# Side-chain replacements in a minibinder against a TrkA family potassium uptake protein

A site that mixes nonpolar and charged groups poses a chemical problem. Covering hydrocarbon surface is generally favorable, but taking water away from a charge is costly unless a suitable partner replaces it. The site considered here, on a TrkA family potassium uptake protein from Erysipelotrichaceae, is mostly helical and sets leucine, isoleucine and valine beside aspartate and lysine.

The target sequence, which may be one domain of the protein: MFKKSRAAYCVIGLGRFGSAVAQTLAENGQDLIIIDKDSDRVRELRYLTDYAYVINHLDQAALEEIGVGDCQVAIVAIGEEVSANILATLYCLNLKVPMVIAKANNKDMGCILEKIGAEVVYPEHEMGVRLANQLSNKKVIDYFSVTGNIDIAQLEAPRSFTGKVLKNLELRQKYGISIIAIQTKNGTIEEIDPNYVFEEGDIIIVIGSNENIHNFERSAAD

The starting design, an 86-residue minibinder: DRRDRRDRRDRRDRRRAIRRALRAQLRSALRELFGDDDDDDERAIDNVVDAFFSDDDDESDDEFYAQIRSARDFLRLIRRRARRRR

The two are predicted to dock like this:
């Protein structure tokens, strides 16, 4: 009954998060399957792929027939029905999809999803935290996520760094971050000399975990 | 009609008993999967178990059956995963 796909990606749930994922994957040239129970949502996005399915009742057999088991990544983003989200996640895992990413609305749901073997994202929480950090931390000029746990941030060097040598600050040991570039009045330094001496007004570009960069900003903000 | 009222009550009582039994089985299976007695785990388990069930006494037969099927599928898959733990 269903047309079988060899797509690399599957997106289940085409709400705000799921539709953004599907559209971005398609814009990046990726082959994908899209699935939702709401025919209007599927119709709005069927220009992205031939493999667009309206499925009112999801079960493992339907997902297998569509070709979800051949996908490399499944994104499960059913927002309104927690039980459906968890079941769809379990079906994808049981079909041996190598990477299953599930949207969670809260910690309790995320805990269960992690225990069954999914990677979990909290899109609304993560965006809220990043927005608030951008708005409230005047030393952060720009912020960029590389992966789910690694970020790059452009920020003013703490005033306490002025006159000090980079290697003596022990940034990796103390804060778990690394400087990848220093922007000075004379230009940007991309080949970092451990003996570099900070000058007033220097801007640093750092890489590290979300948590480590945040802790650095808090600890060094004197 | 008195007979009709009794039949409706009996149906509701049976549905509540089935839900209660499935809730207990789901909770037990999830506890086995987690493997410890963290209080945060217990709250997560209770919230997820509650997501599978409605307390609507006026639900249709189709709604009840779908609910039970979903809960049984979840239970089956969770028990399979619990057996794979080392």
């Amino acid at each position: 009954m269903f047309k079988k796909s060899r797509a690399a990606y599957c997106v289940i749930g085409l709400g705000r998060f799921g539709s953004a994922v599907a559209q971005t994957l398609a814009e990046n040239g990726q082959d994908l399957i899209i699935i939702d129970k709401d025919s209007d949502r599927v119709r709005e996005l069927r220009y992205l792929t031939d493999y667009a399915y309206v499925i009112n009742h999801l079960d493992q057999a339907a997902l297998e027939e569509i070709g979800v088991g051949d996908c490399q990544v499944a994104i499960v983003a059913i927002g309104e029905e927690v039980s459906a989200n968890i079941l769809a996640t379990l079906y994808c895992l049981n079909l041996k999809v190598p990477m299953v990413i599930a949207k969670a609305n809260n910690k309790d749901m995320g805990c269960i999803l992690e225990k069954i073997g999914a990677e979990v994202v909290y899109p609304e929480h993560e965006m809220g935290v990043r927005l608030a950090n951008q708005l409230s931390n005047k030393k952060v000029i720009d912020y960029f996520s590389v992966t789910g746990n690694i970020d790059i941030a452009q920020l003013e060097a703490p005033r306490s760094f002025t006159g000090k040598v980079l290697k003596n600050l022990e940034l990796r040991q103390k804060y778990g971050i690394s400087i990848i570039a220093i922007q000075t009045k004379n230009g940007t330094i991309e080949e970092i000399d451990p003996n570099y001496v900070f000058e007033e007004g220097d801007i640093i570009i750092v890489i590290g975990s979300n948590e480590n960069i945040h802790n650095f900003e808090r600890s060094a903000a004197d | 009609d008195r007979r009709d009222r009794r039949d409706r009550r009996d149906r509701r009582d049976r549905r509540r008993a089935i839900r209660r039994a499935l809730r207990a089985q789901l909770r037990s299976a999830l506890r086995e999967l987690f493997g410890d007695d963290d209080d945060d785990d217990e709250r997560a388990i209770d919230n997820v178990v509650d997501a599978f069930f409605s307390d609507d006494d006026d639900e249709s037969d189709d709604e009840f059956y779908a609910q039970i099927r979903s809960a049984r599928d979840f239970l089956r898959l969770i028990r399979r995963r619990a057996r794979r733990r080392r």

All structures and binding effects described here are computed predictions rather than measurements.

At the start, binder helix 1 lies against target C111, I112 and K115. Helix 2 runs from target D108 toward V82 and S83, while helix 3 covers the area around target L90 and Y91. Each variant is made from, and compared with, the parent, meaning the best design so far. Replacements are always in the binder.

## A44→P and V48→I

Think of A44→P with V48→I as a large downgrade to predicted binding. In the parent's helix 2, A44 rests against target D108 and I112, and V48 against target I86 and I112. The variant cannot be placed reliably on the target. Proline may disturb the helix, or the bulkier isoleucine may crowd the interface.

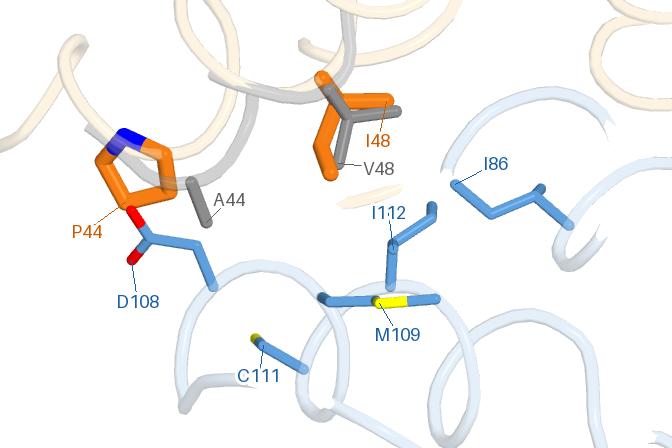
V48→I and A44→P, with old side chains in gray, new ones in orange, and target residues including I86, D108 and I112 in blue. These views use one predicted model apiece and draw its polar contacts as dashes; some don't hold up in repeat predictions, and the text doesn't count them.

## V49→I and A51→S

Swap in V49→I and A51→S, and the design ends up a stronger predicted binder. Both sit in helix 2. Position 49 has no lasting target contact in either form, and serine at 51 meets target V82 as alanine does, so the contacts leave the gain unexplained. Both replacements are carried forward.

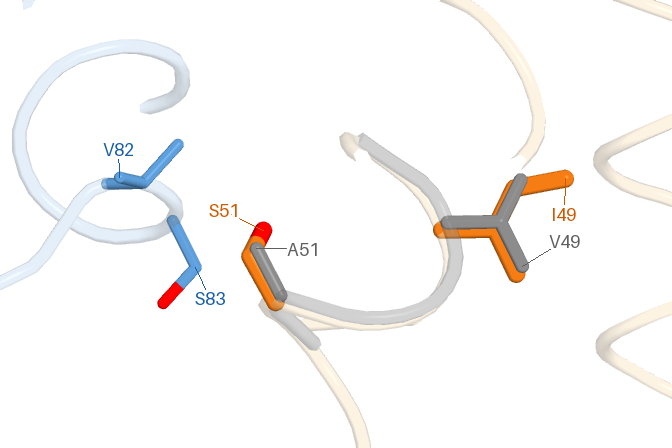
A51→S and V49→I, shown with target V82 and S83.

## A44→I and S70→A

It seems that A44→I and S70→A, placed in the parent, are favorable to modelled binding. Position 44 stays against target D108 and trades target I112 for C111. In helix 3, position 70 only grazes target L87 before and after. Isoleucine offers more nonpolar surface and alanine favors a helix more than serine does, so either could contribute. This variant becomes the parent.

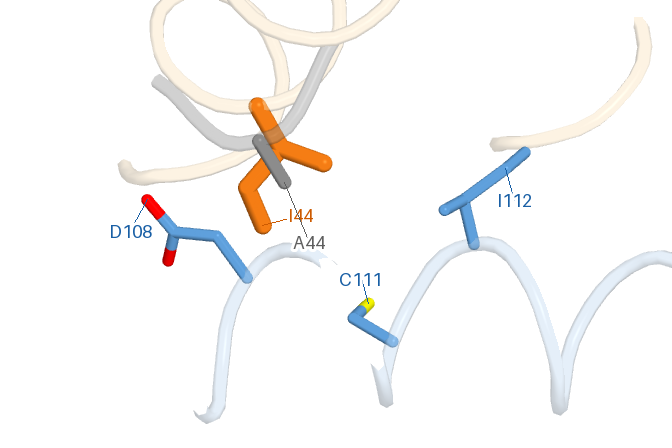
A44→I, shown with target D108, C111 and I112.

## R43→Y and R85→M

Under R43→Y and R85→M, interaction with the target is predicted to be disfavored. R43 in helix 2 forms a salt bridge with target D108, whereas tyrosine merely leans on it. R85 in helix 3 hydrogen-bonds to the backbone of target K115, despite their like charges, and methionine hardly reaches that residue. Losing these polar contacts plausibly outweighs any relief from repulsion.

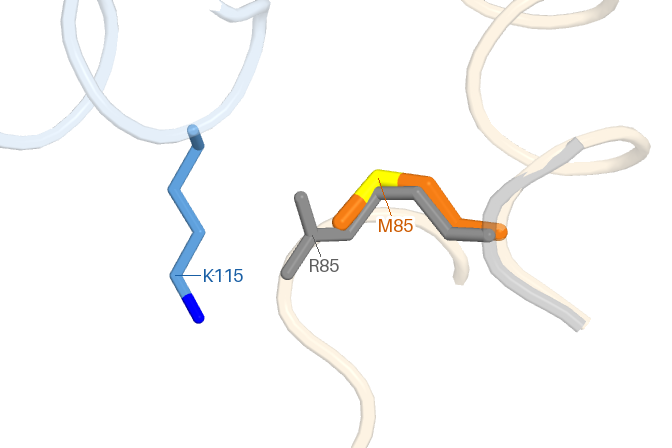
R85→M, shown with target K115.

## R69→K and A70→N

Think of R69→K with A70→N as neutral for predicted binding. In helix 3, position 69 exchanges a glancing contact with target H57 for equally faint ones with target D59 and Y91. Asparagine at 70 sits more firmly against target L87 than alanine does, but the pair brings no clear gain and the parent stays.

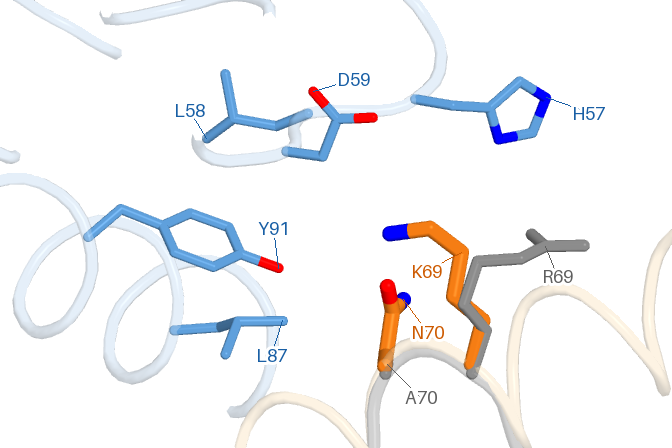
R69→K and A70→N, shown with target H57, D59, L87 and Y91.

## F74→L and R84→Y

Swap in F74→L and R84→Y, and the design is expected to bind much like the parent. In helix 3, F74 covers target I86 and L90, while the smaller leucine only brushes them and L87. Binder I78 and S51 each give up some packing, although binder F52 gains target L87. Tyrosine at 84 removes a positive charge near target K96, which may offset the looser fit. Neither replacement is kept.

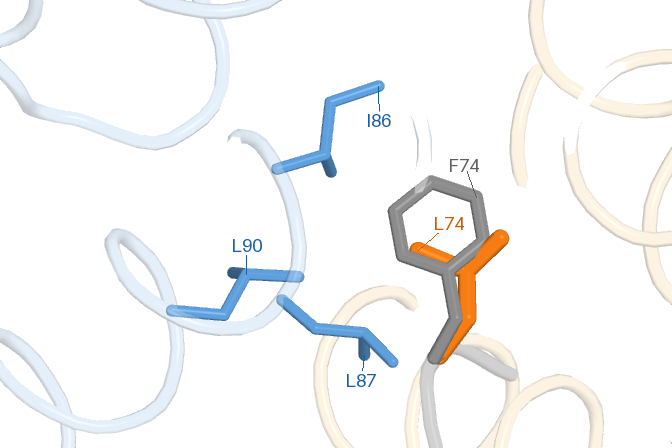
F74→L, shown with target I86, L87 and L90.

## F74→Y and R81→E

It seems that F74→Y with R81→E is strongly unfavorable to predicted binding. The parent's R81, in helix 3, lies along target L90, L93 and I116 and donates a hydrogen bond to the I116 backbone. No dependable bound structure emerges for the variant. A hydroxyl at 74 and a carboxylate at 81 would both face nonpolar surface, where they may be costly to bury.

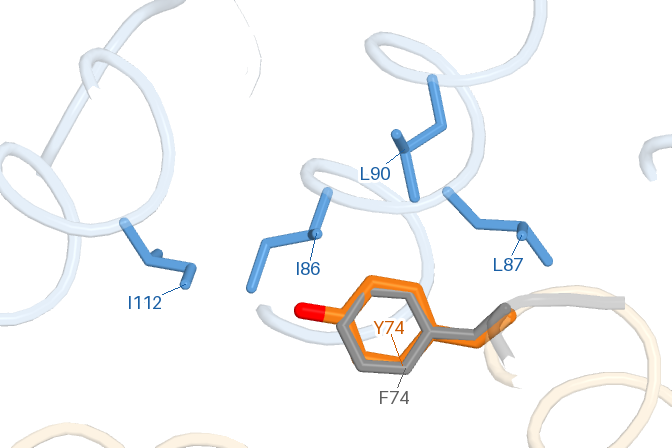
F74→Y, shown with target I86, L87, L90 and I112.

## F52→I and L77→H

Under F52→I and L77→H, the modelled interaction is heavily disfavored. In the parent, F52 in helix 2 meets target S83, and L77 in helix 3 nestles among target L90, Y91 and N94. The variant's placement is too uncertain to show new contacts. Polar histidine may suit the leucine's niche poorly, and isoleucine may lack the ring's reach.

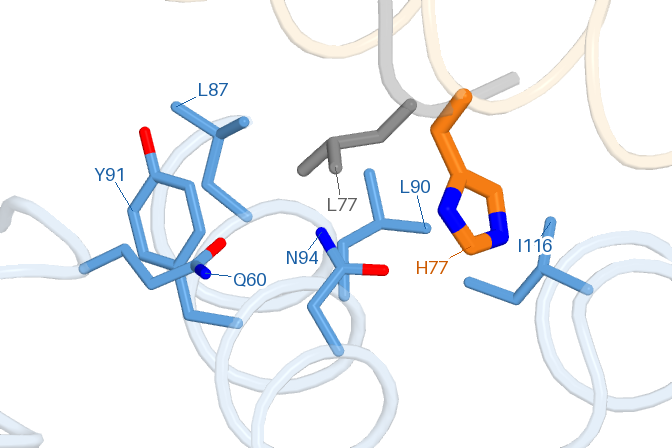
L77→H, shown with target residues including L90, Y91 and N94.

## L33→K and R81→M

Think of L33→K with R81→M as a downgrade to computed binding. L33 in helix 1 skims target I112, K115 and I116, but lysine finds no stable partner. Methionine at 81 still meets target I116, without the backbone hydrogen bond or the contacts with target L90 and L93. Among other shifts, binder F34 leaves target C111, and a new salt bridge from binder D41 to target K115 apparently fails to compensate.

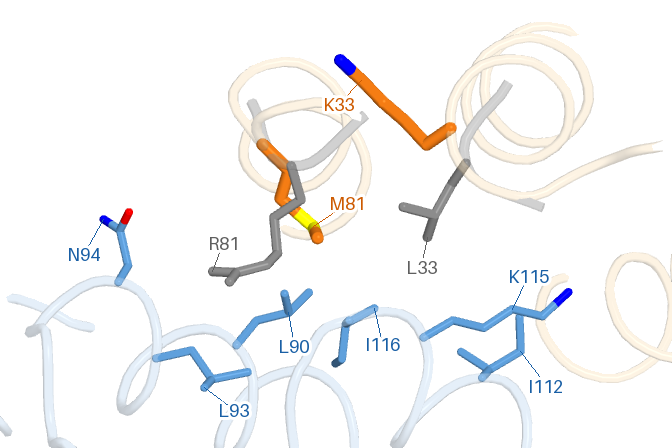
R81→M and L33→K, shown with target L90, L93, I112, K115 and I116.

## S51→Y and R85→Q

Swap in S51→Y and R85→Q, and predicted binding ends up about level with the parent's. There, S51 touches target V82 and S83, and its backbone hydrogen-bonds to the latter. Tyrosine keeps target V82 and bonds instead to target N106. Glutamine at 85 loses both the bond to target K115 and the nearby repulsion. With nonpolar packing also shifting elsewhere, gains and losses may cancel, and the parent is retained.

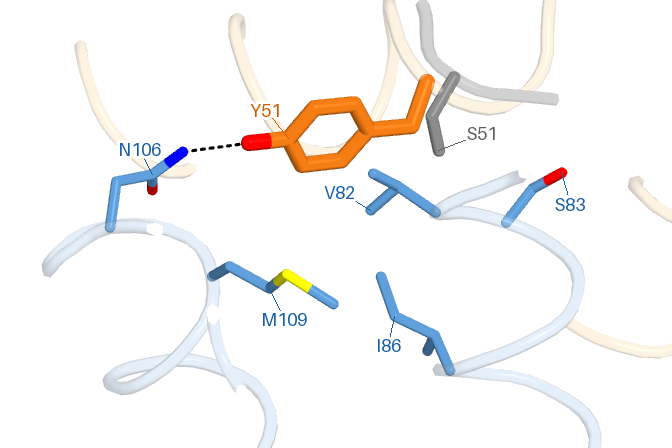
S51→Y, shown with target V82, S83 and N106.

## R43→T and R81→E

It seems that R43→T and R81→E, placed in the parent, are unfavorable to modelled binding. Threonine gives up the salt bridge to target D108. Glutamate only skirts target K115 and I116, without arginine's packing or backbone hydrogen bond. Either loss could account for the decline.

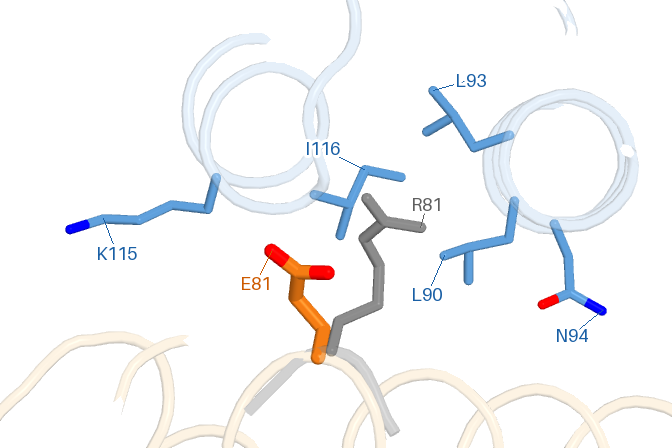
R81→E, shown with target L90, L93, K115 and I116.

## L33→E and R69→K

Under L33→E and R69→K, interaction with the target is expected to be disfavored. Glutamate loses leucine's light contacts with target I112, K115 and I116, while K69 scarcely meets target D59. Binder D41 again pairs with target K115, but binder I78 leaves target L90. Both charges at 33 now appear in poorer variants, suggesting a preference for a nonpolar side chain, though neither is tested alone.

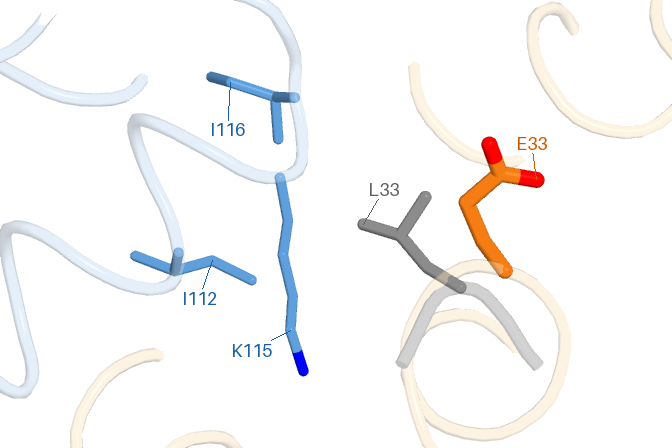
L33→E, shown with target I112, K115 and I116.

## F52→Y and R85→L

Think of F52→Y with R85→L as a step down in predicted binding. Tyrosine stays against target S83 and adds a hydrogen bond to its backbone, while leucine loses the bond to the backbone of target K115. The new bond may not repay the cost of stripping water from the hydroxyl, although the loss at 85 could also matter.

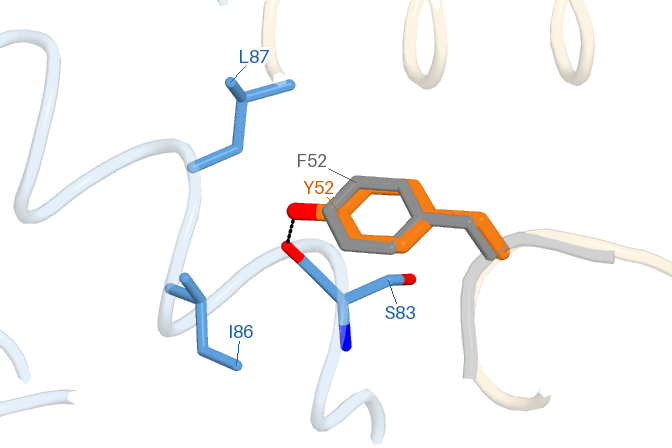
F52→Y, shown with target S83, I86 and L87.

## F52→D and I78→R

Swap in F52→D and I78→R, and the design ends up a far weaker predicted binder. The parent sets F52 against target S83, and I78, in helix 3, against target L90. The variant has no trustworthy bound arrangement. A likely reason is that both replacements bring charge to a largely nonpolar patch.

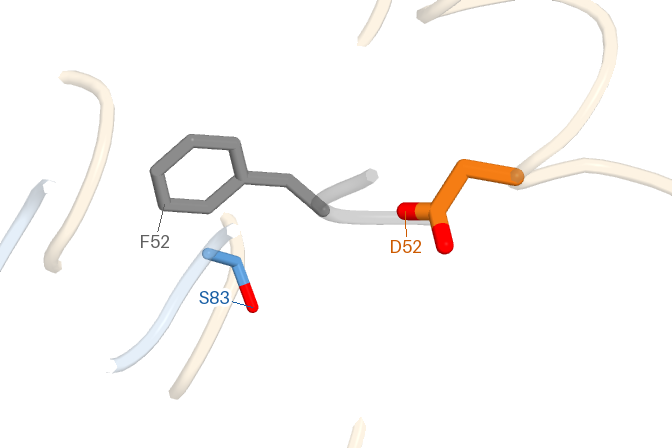
F52→D, shown with target S83, with the variant overlaid on the parent's pose.

## V48→A and R81→I

It seems that V48→A with R81→I is favorable to computed binding. Alanine has only a light touch on target I86 and I112, where valine packs. Isoleucine keeps target I116 but loses the backbone hydrogen bond and target L90 and L93. These losses do not explain a gain. Binder F52 now reaches target I86, however, so the smaller residue at 48 may let the ring settle in, and isoleucine may be cheaper to bury than arginine. Both replacements are carried forward.

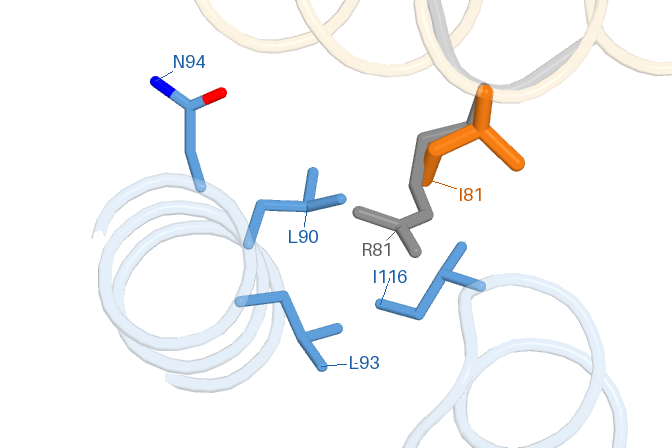
R81→I, shown with target L90, L93, N94 and I116.

## R14→W and D40→E

Under R14→W and D40→E, the predicted interaction is disfavored. Position 14, in helix 1, has no persistent target contact in either form. Nor does D40 in helix 2, but the longer glutamate brings its negative charge close to target D108, making repulsion a plausible cause.

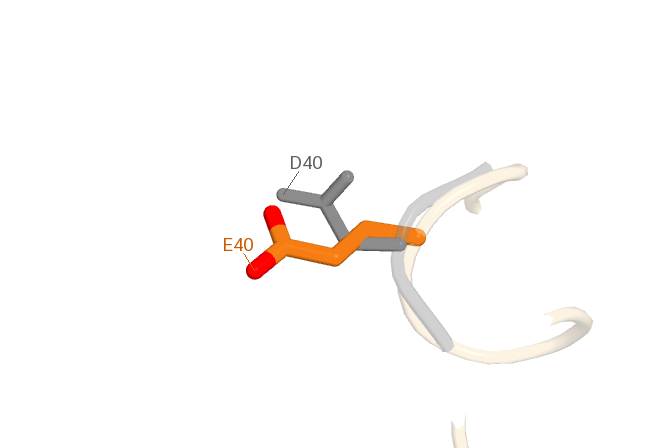
D40→E, with no target residue near enough to be drawn.

## The final design and what the target asks of it

The best design carries A44→I, V48→A, V49→I, A51→S, S70→A and R81→I. It is predicted to bind far better than the starting design, and its interface is modelled with confidence.

Its sequence: DRRDRRDRRDRRDRRRAIRRALRAQLRSALRELFGDDDDDDERIIDNAIDSFFSDDDDESDDEFYAQIRAARDFLRLIRRIARRRR

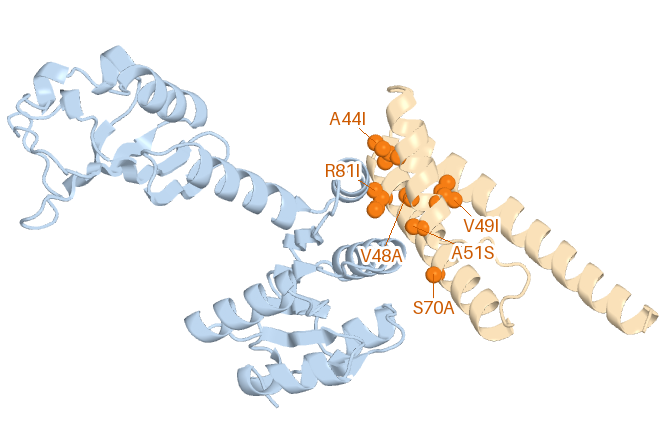
The whole final complex, with the target in pale blue, the binder in pale orange, and side chains that differ from the start as orange spheres.

The predictions favor a nonpolar center. Binder F52, F74 and L77 cover the patch formed by target I86, L87, L90 and Y91, while binder L33, F34, I44 and I81 cover target C111, I112, K115 and I116. Phenylalanine looks preferable at 52, and a small residue at 48 works alongside isoleucine at 81. Position 51 appears to accept either serine or tyrosine.

Around this center, the favored design uses polar partners. Binder R43 pairs with target D108, and binder D73, R80 and R85 hydrogen-bond to target Y91, N94 and the K115 backbone, respectively.

The predictions argue against proline at 44, charge at 33, 52 or 78, added polarity at 52, 74 or 77, and glutamate at 40 or 81. Because every replacement comes paired with another, these preferences are inferences. Together they favor intact helices, well-fitted hydrophobic side chains over the nonpolar surface, and a positive charge beside target D108.